Engineer: The target is a DUF3126 domain-containing protein from a Rhodobiaceae bacterium: MKNDEVLSIQRYLRMVFENDSINLRKKDSESNMVNFFVSEENFGEISKDIDPDELDISYSLNVPLKKSLKDTDSLENTLRKIFENSKIILSERGSIEDSKEVTISKTDGDDEFIGVVFEDDNDSCTFSMPILDFDL

The starting nanobody is: QVKLQESGGGLVQPGGSLRLSCASSVPFDDNFVRGWYRQAPGKQRELVAGIATFRSTGYADSVKGRFTISRDDAKNTVFLQMNSLTTEDTAVYYCNAFDLEGRERERYWGQGTQVTVSS

Where do they meet?

Analyst: All structures and outcomes here are computed predictions, untested by experiment. Numbering is sequential along each chain, with no antibody scheme. The nanobody covers a hydrophobic patch formed by the target's F113, P130, L132 and F134. Around it, binder arginines pair with the target's acidic E54, D56, D120 and D135.

Engineer: How does G50→F + L100→Y in the binder fare?

Analyst: It scores far below the start, which remains the working design. G50 in CDR2 grazes target F134, and L100 in CDR3 rests against target F113 and P130. The rings may crowd these spots, but the mutant has no reliable pose to confirm that.

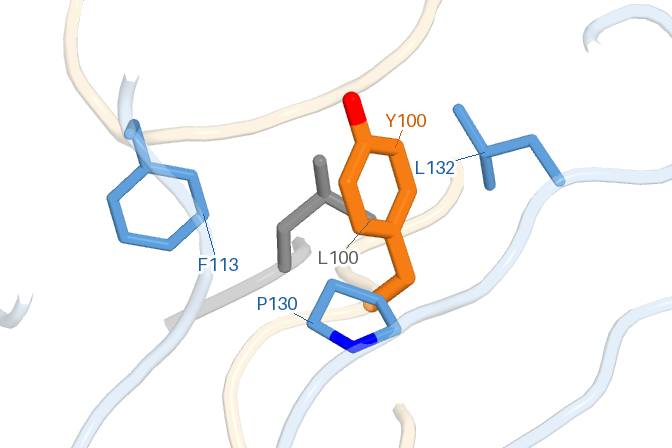
L100→Y overlaid on the earlier pose, with the old side chain gray, the new one orange, and target F113, P130 and L132 blue. Only one of the repeated predictions is pictured each time, with dashes for its possible hydrogen bonds; some don't hold up in repeat predictions, and the text doesn't count them.

Engineer: What about F54→W?

Analyst: That scores below the working design. F54 in CDR2 lies against target F113. The larger indole may fit less well there, though the mutant's placement is uncertain.

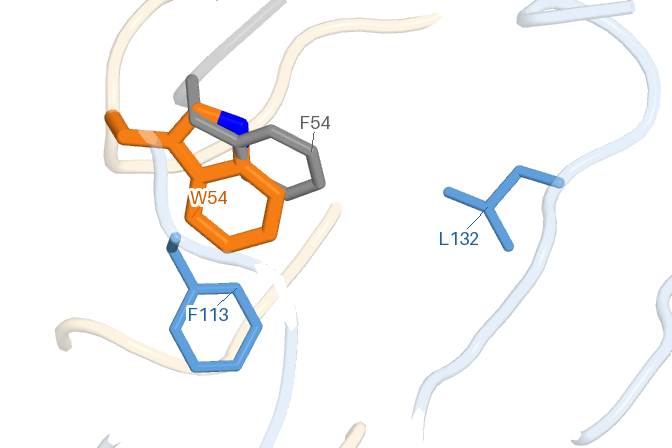
F54→W with target F113 and L132.

Engineer: And L100→T + E101→L?

Analyst: This pair also scores below. Binder E101 contacts target F113 and V116 and forms a salt bridge with R93, despite sitting near the target's own E101. Leucine cannot make that bridge, and threonine at 100 offers less hydrophobic surface. Either could matter, and no dependable pose emerges.

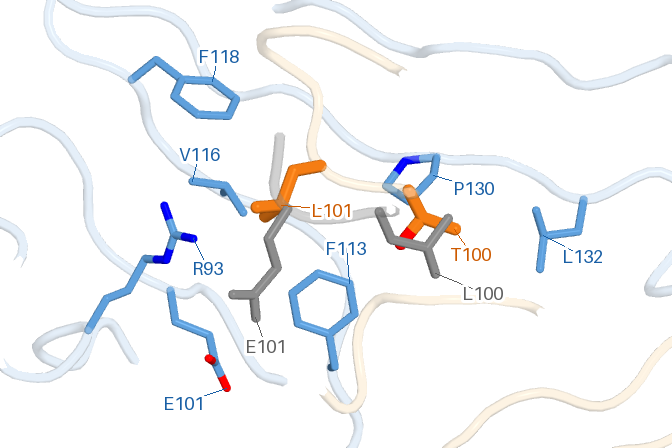
L100→T + E101→L overlaid on the earlier pose, near target R93, E101, F113 and P130.

Engineer: What does G58→R + R105→K do?

Analyst: It scores about level with the working design and is not kept. Where G58 hardly reaches target F134, arginine lies against it and hydrogen-bonds to the backbone of D133 and F134. In CDR3, lysine keeps R105's contact with target P130 but loses its hydrogen bonds to S60 and S128. Gain and loss may cancel.

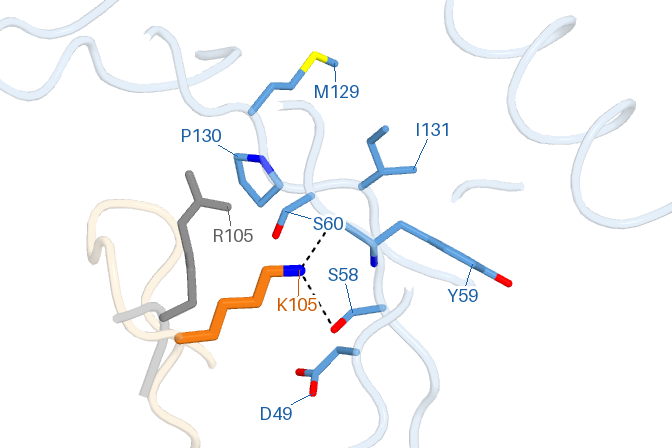
R105→K with target S58, S60 and P130.

Engineer: How about G50→P + F54→W + S56→Y?

Analyst: The mutant scores far below the working design and cannot be placed reliably. G50 and S56 originally just brush target F134, while F54 meets F113. Proline might distort the CDR2 backbone, or the larger rings might not fit.

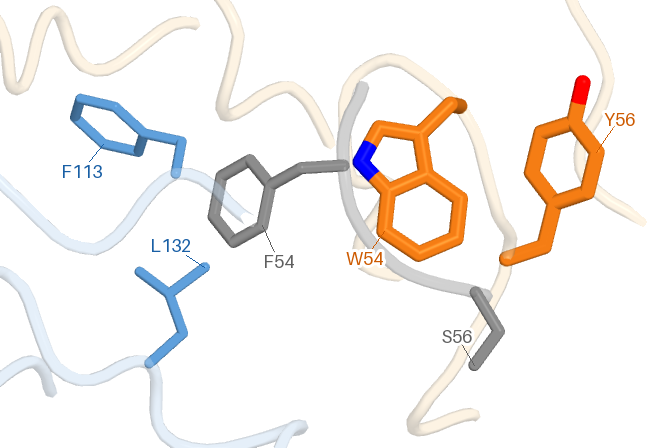
F54→W + S56→Y overlaid on the earlier pose, beside target F113 and L132.

Engineer: And A52→V + L100→A + G102→Y?

Analyst: It scores far below too, so the start stays. Binder A52 and G102 only skim target F134 and F118, respectively. The mutations add bulk there while trimming the leucine that covers target F113 and P130. Without a trustworthy pose, the cause stays open.

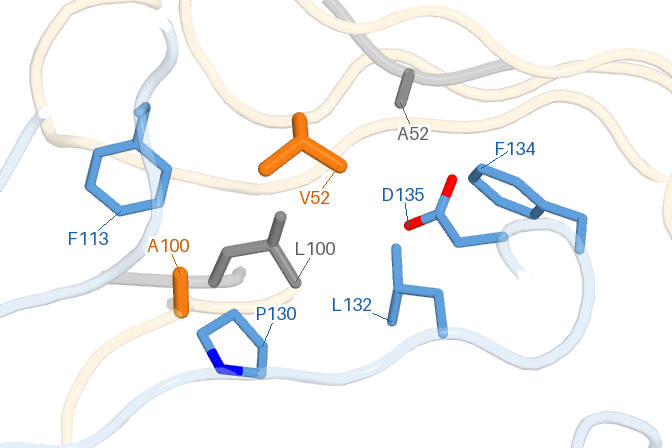
A52→V + L100→A with target F113, P130, F134 and D135.

Engineer: What happens with V33→A + A52→H?

Analyst: This scores above the start and becomes the working design. In CDR1, alanine keeps valine's contact with target F134 but gives up L132. Histidine settles against F134 and hydrogen-bonds to target D135, so a polar ring seems to suit this border between aromatic and acidic residues. Framework Y37 and L47 gain contacts with target D133, while binder N31 leaves F113. Neither mutation can take the credit alone.

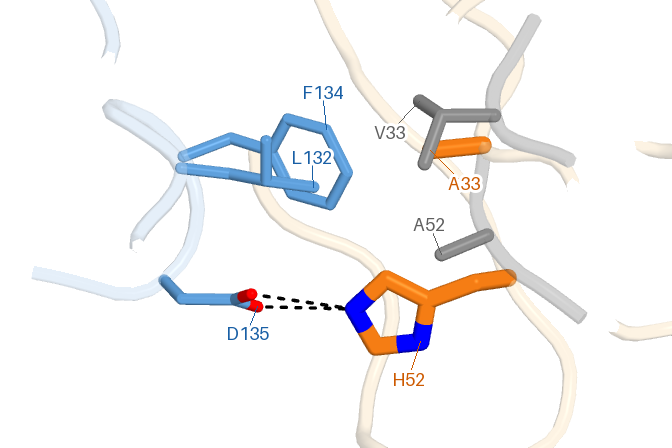
V33→A + A52→H with target L132, F134 and D135.

Engineer: From there, what of A33→V + R55→Q?

Analyst: It scores far below the working design. Valine regains target L132, but glutamine makes no lasting contact, whereas R55 hydrogen-bonds to target Y12 and forms salt bridges with E112 and D135. Binder F54 and F98 also lose target F113 and S58, respectively. Removing the positive charge is a plausible cause, though it is not isolated.

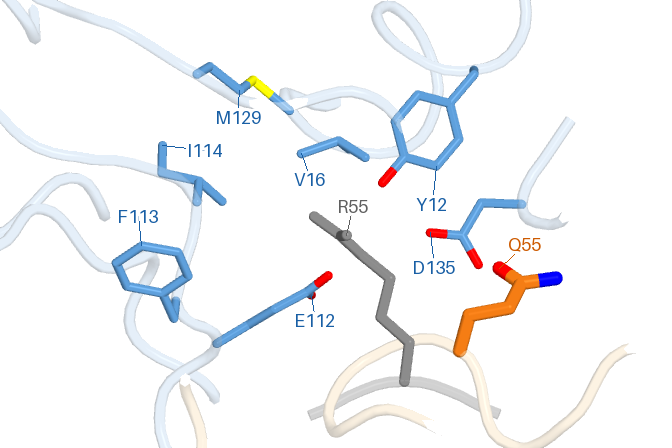
R55→Q with target Y12, E112 and D135.

Engineer: And S56→R?

Analyst: That scores above the working design and is carried forward. Serine scarcely reaches target D135, while arginine lies against target Y12, hydrogen-bonds to it and pairs with E112. Binder R55 gives up those same partners, which suggests that position 56 is better placed to serve them.

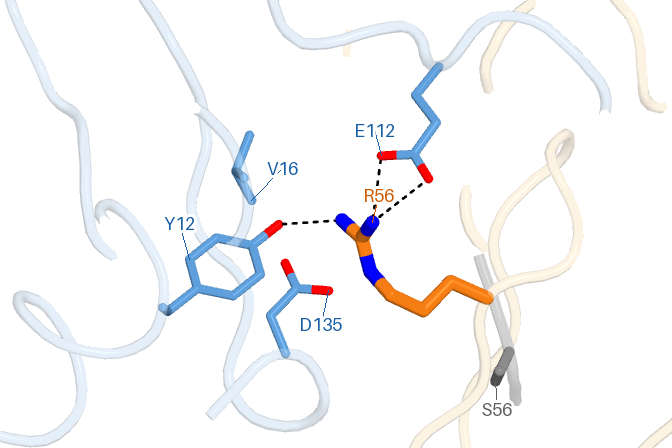
S56→R with target Y12, E112 and D135.

Engineer: Where does R34→K + L100→V + R103→Y land?

Analyst: Far below the working design, with no reliable pose. Binder R34 only grazes target F134, but L100 covers target F113, P130 and L132, and R103 contacts target F118 and pairs with D120. Shortening the leucine and removing that charge may weaken the predicted binding.

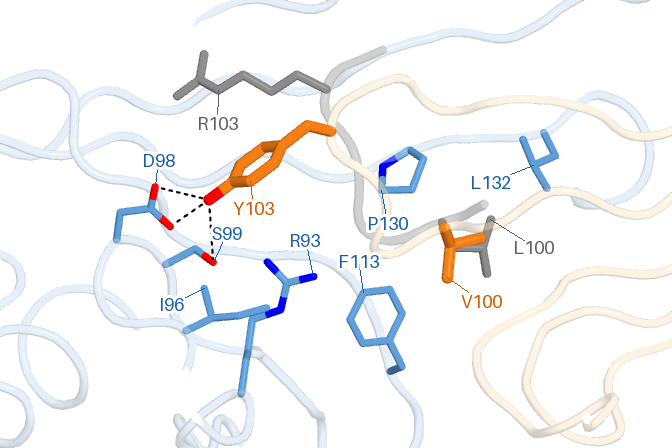
L100→V + R103→Y with target R93, F113, P130 and L132.

Engineer: What about E104→D + R107→K?

Analyst: The pair scores above the working design and replaces it. Position 104 has no stable target contact either way. R107 pairs with target D56, whereas lysine forms salt bridges with D49, E54 and D56 and hydrogen-bonds to S58, so its compact charged tip may fit this acidic cluster better. Elsewhere, binder F32 gains target F113, I114 and P130, while R56, F98 and L100 lose some packing. The benefit need not come from lysine alone.

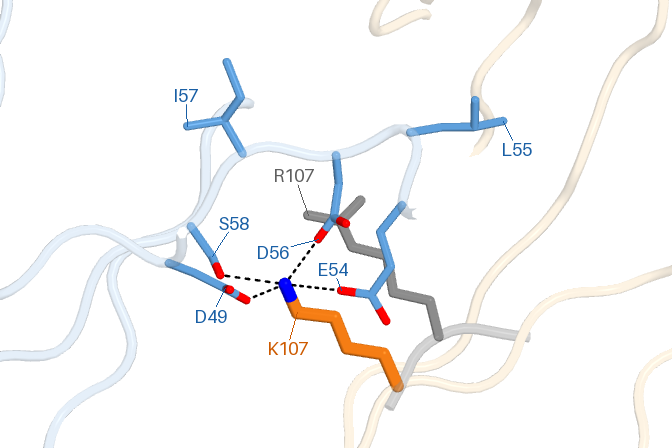
R107→K with target D49, E54, D56 and S58.

Engineer: How does F32→K + H52→K + G58→R do?

Analyst: It scores far below the working design. F32 spans target F113, I114, P130 and L132, and lysine retains only F113. K52 trades histidine's hydrogen bond to target D135 for a salt bridge, and R58 reaches the D133 backbone and F134, but binder A33, Y37 and L47 lose packing in that area. Lost hydrophobic contact probably outweighs the polar gains.

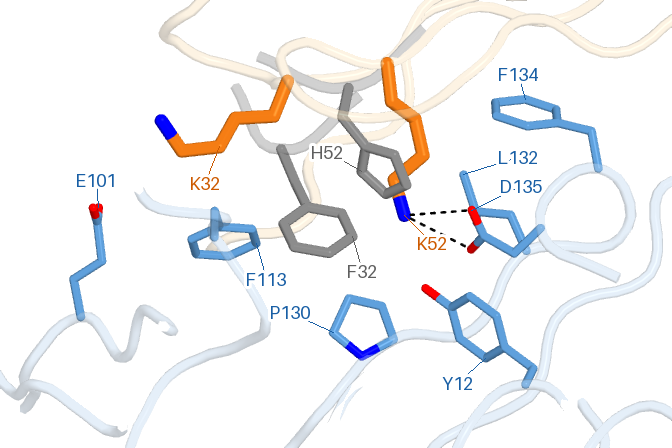
F32→K + H52→K with target F113, P130, L132, F134 and D135.

Engineer: And L100→F + R103→K?

Analyst: This mutant also scores far below. Phenylalanine keeps target V116 and P130 and adds S128, but loses G115 and the backbone hydrogen bond to R93. Lysine stays on target F118 without arginine's hydrogen bond to the E119 backbone. Binder E101 gains a salt bridge with target R93, while F32 loses I114. Shape seems to matter here even when chemical class is preserved.

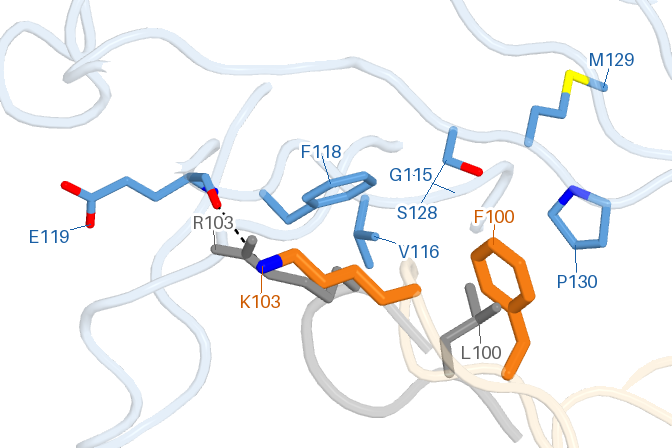
L100→F + R103→K with target G115, V116, F118, E119 and P130.

Engineer: What does T53→R give?

Analyst: It scores below the working design and is dropped. Threonine has no lasting contact, and arginine pairs with target E101 and leans on F113. However, binder F32 loses target F113, I114 and P130. Binder E101 gains target R93 and F113 but approaches the like-charged target E101. The new bridge may cost more in packing than it returns.

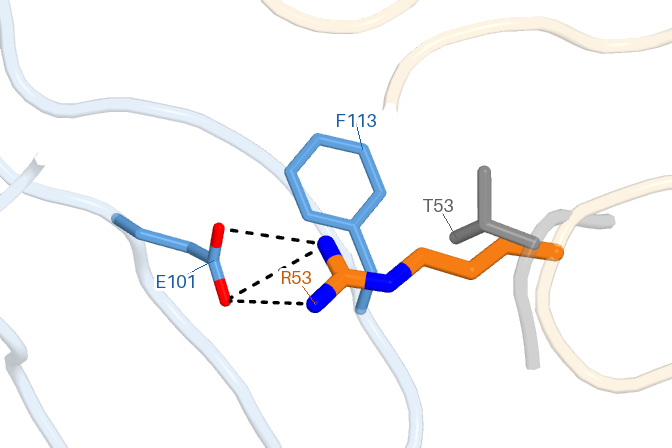
T53→R with target E101 and F113.

Engineer: And F28→I + T53→R + F54→S?

Analyst: Together they score above the working design and are kept. Position 28 makes no steady contact before or after. R53 again meets target E101 and F113, now with F32's packing intact. Serine gives up F54's contact with F113 but stays on target E112 and hydrogen-bonds to it, and binder R103 gains a salt bridge with target D120. A smaller neighbor may make room for arginine, although F28→I could contribute.

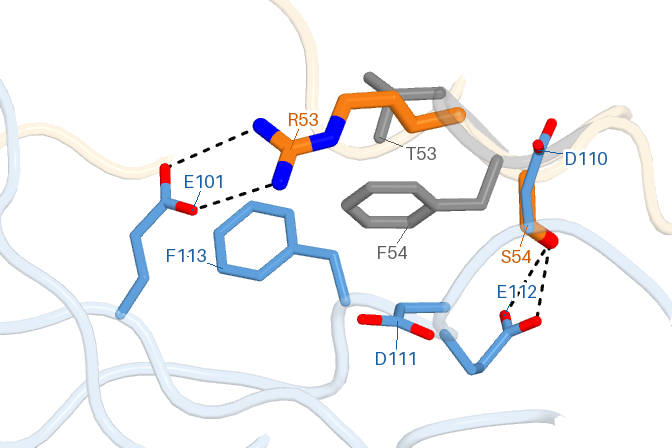
T53→R + F54→S with target E101, E112 and F113.

Engineer: Which design is best overall?

Analyst: The one carrying F28→I + V33→A + A52→H + T53→R + F54→S + S56→R + E104→D + R107→K. It scores far above the start, with a confidently predicted interface: QVKLQESGGGLVQPGGSLRLSCASSVPIDDNFARGWYRQAPGKQRELVAGIHRSRRTGYADSVKGRFTISRDDAKNTVFLQMNSLTTEDTAVYYCNAFDLEGRDREKYWGQGTQVTVSS

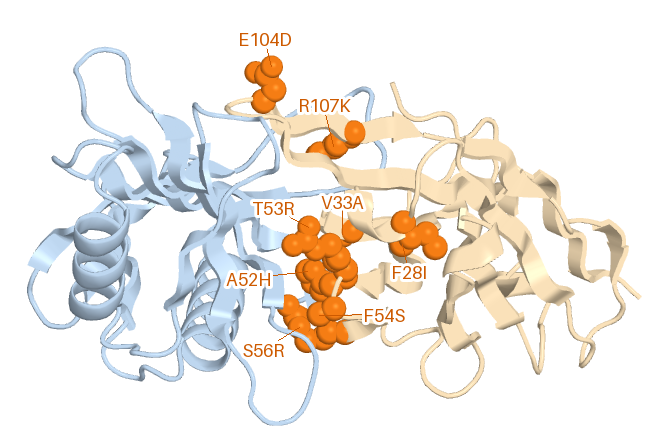
The final complex, with the target pale blue, the binder pale orange and side chains that differ from the start as orange spheres.

Engineer: So what does this target want from a binder?

Analyst: The predictions favor a hydrophobic center bordered by positive charge. Binder F32, F98 and L100 cover the target patch around F113, P130 and L132. A small residue at 33 together with histidine at 52 suits target F134 and D135, while framework Y37, R45, L47, Y94 and W109 extend the interface toward target L55, D56 and D133.

Around the edge, they favor arginine at 56 for target Y12, E112 and D135, at 103 for F118, E119 and D120, and lysine at 107 for D49, E54 and D56. Binder R105 supplies hydrogen bonds to target S60 and S128. Arginine at 53 is favored in the company of S54 and I28, but not alone.

They argue against tryptophan at 54 and, less directly, against combinations that replace G50 or L100, put a charge at 32 or remove the one at 55. Above all, they caution against gaining a salt bridge at the expense of the central packing.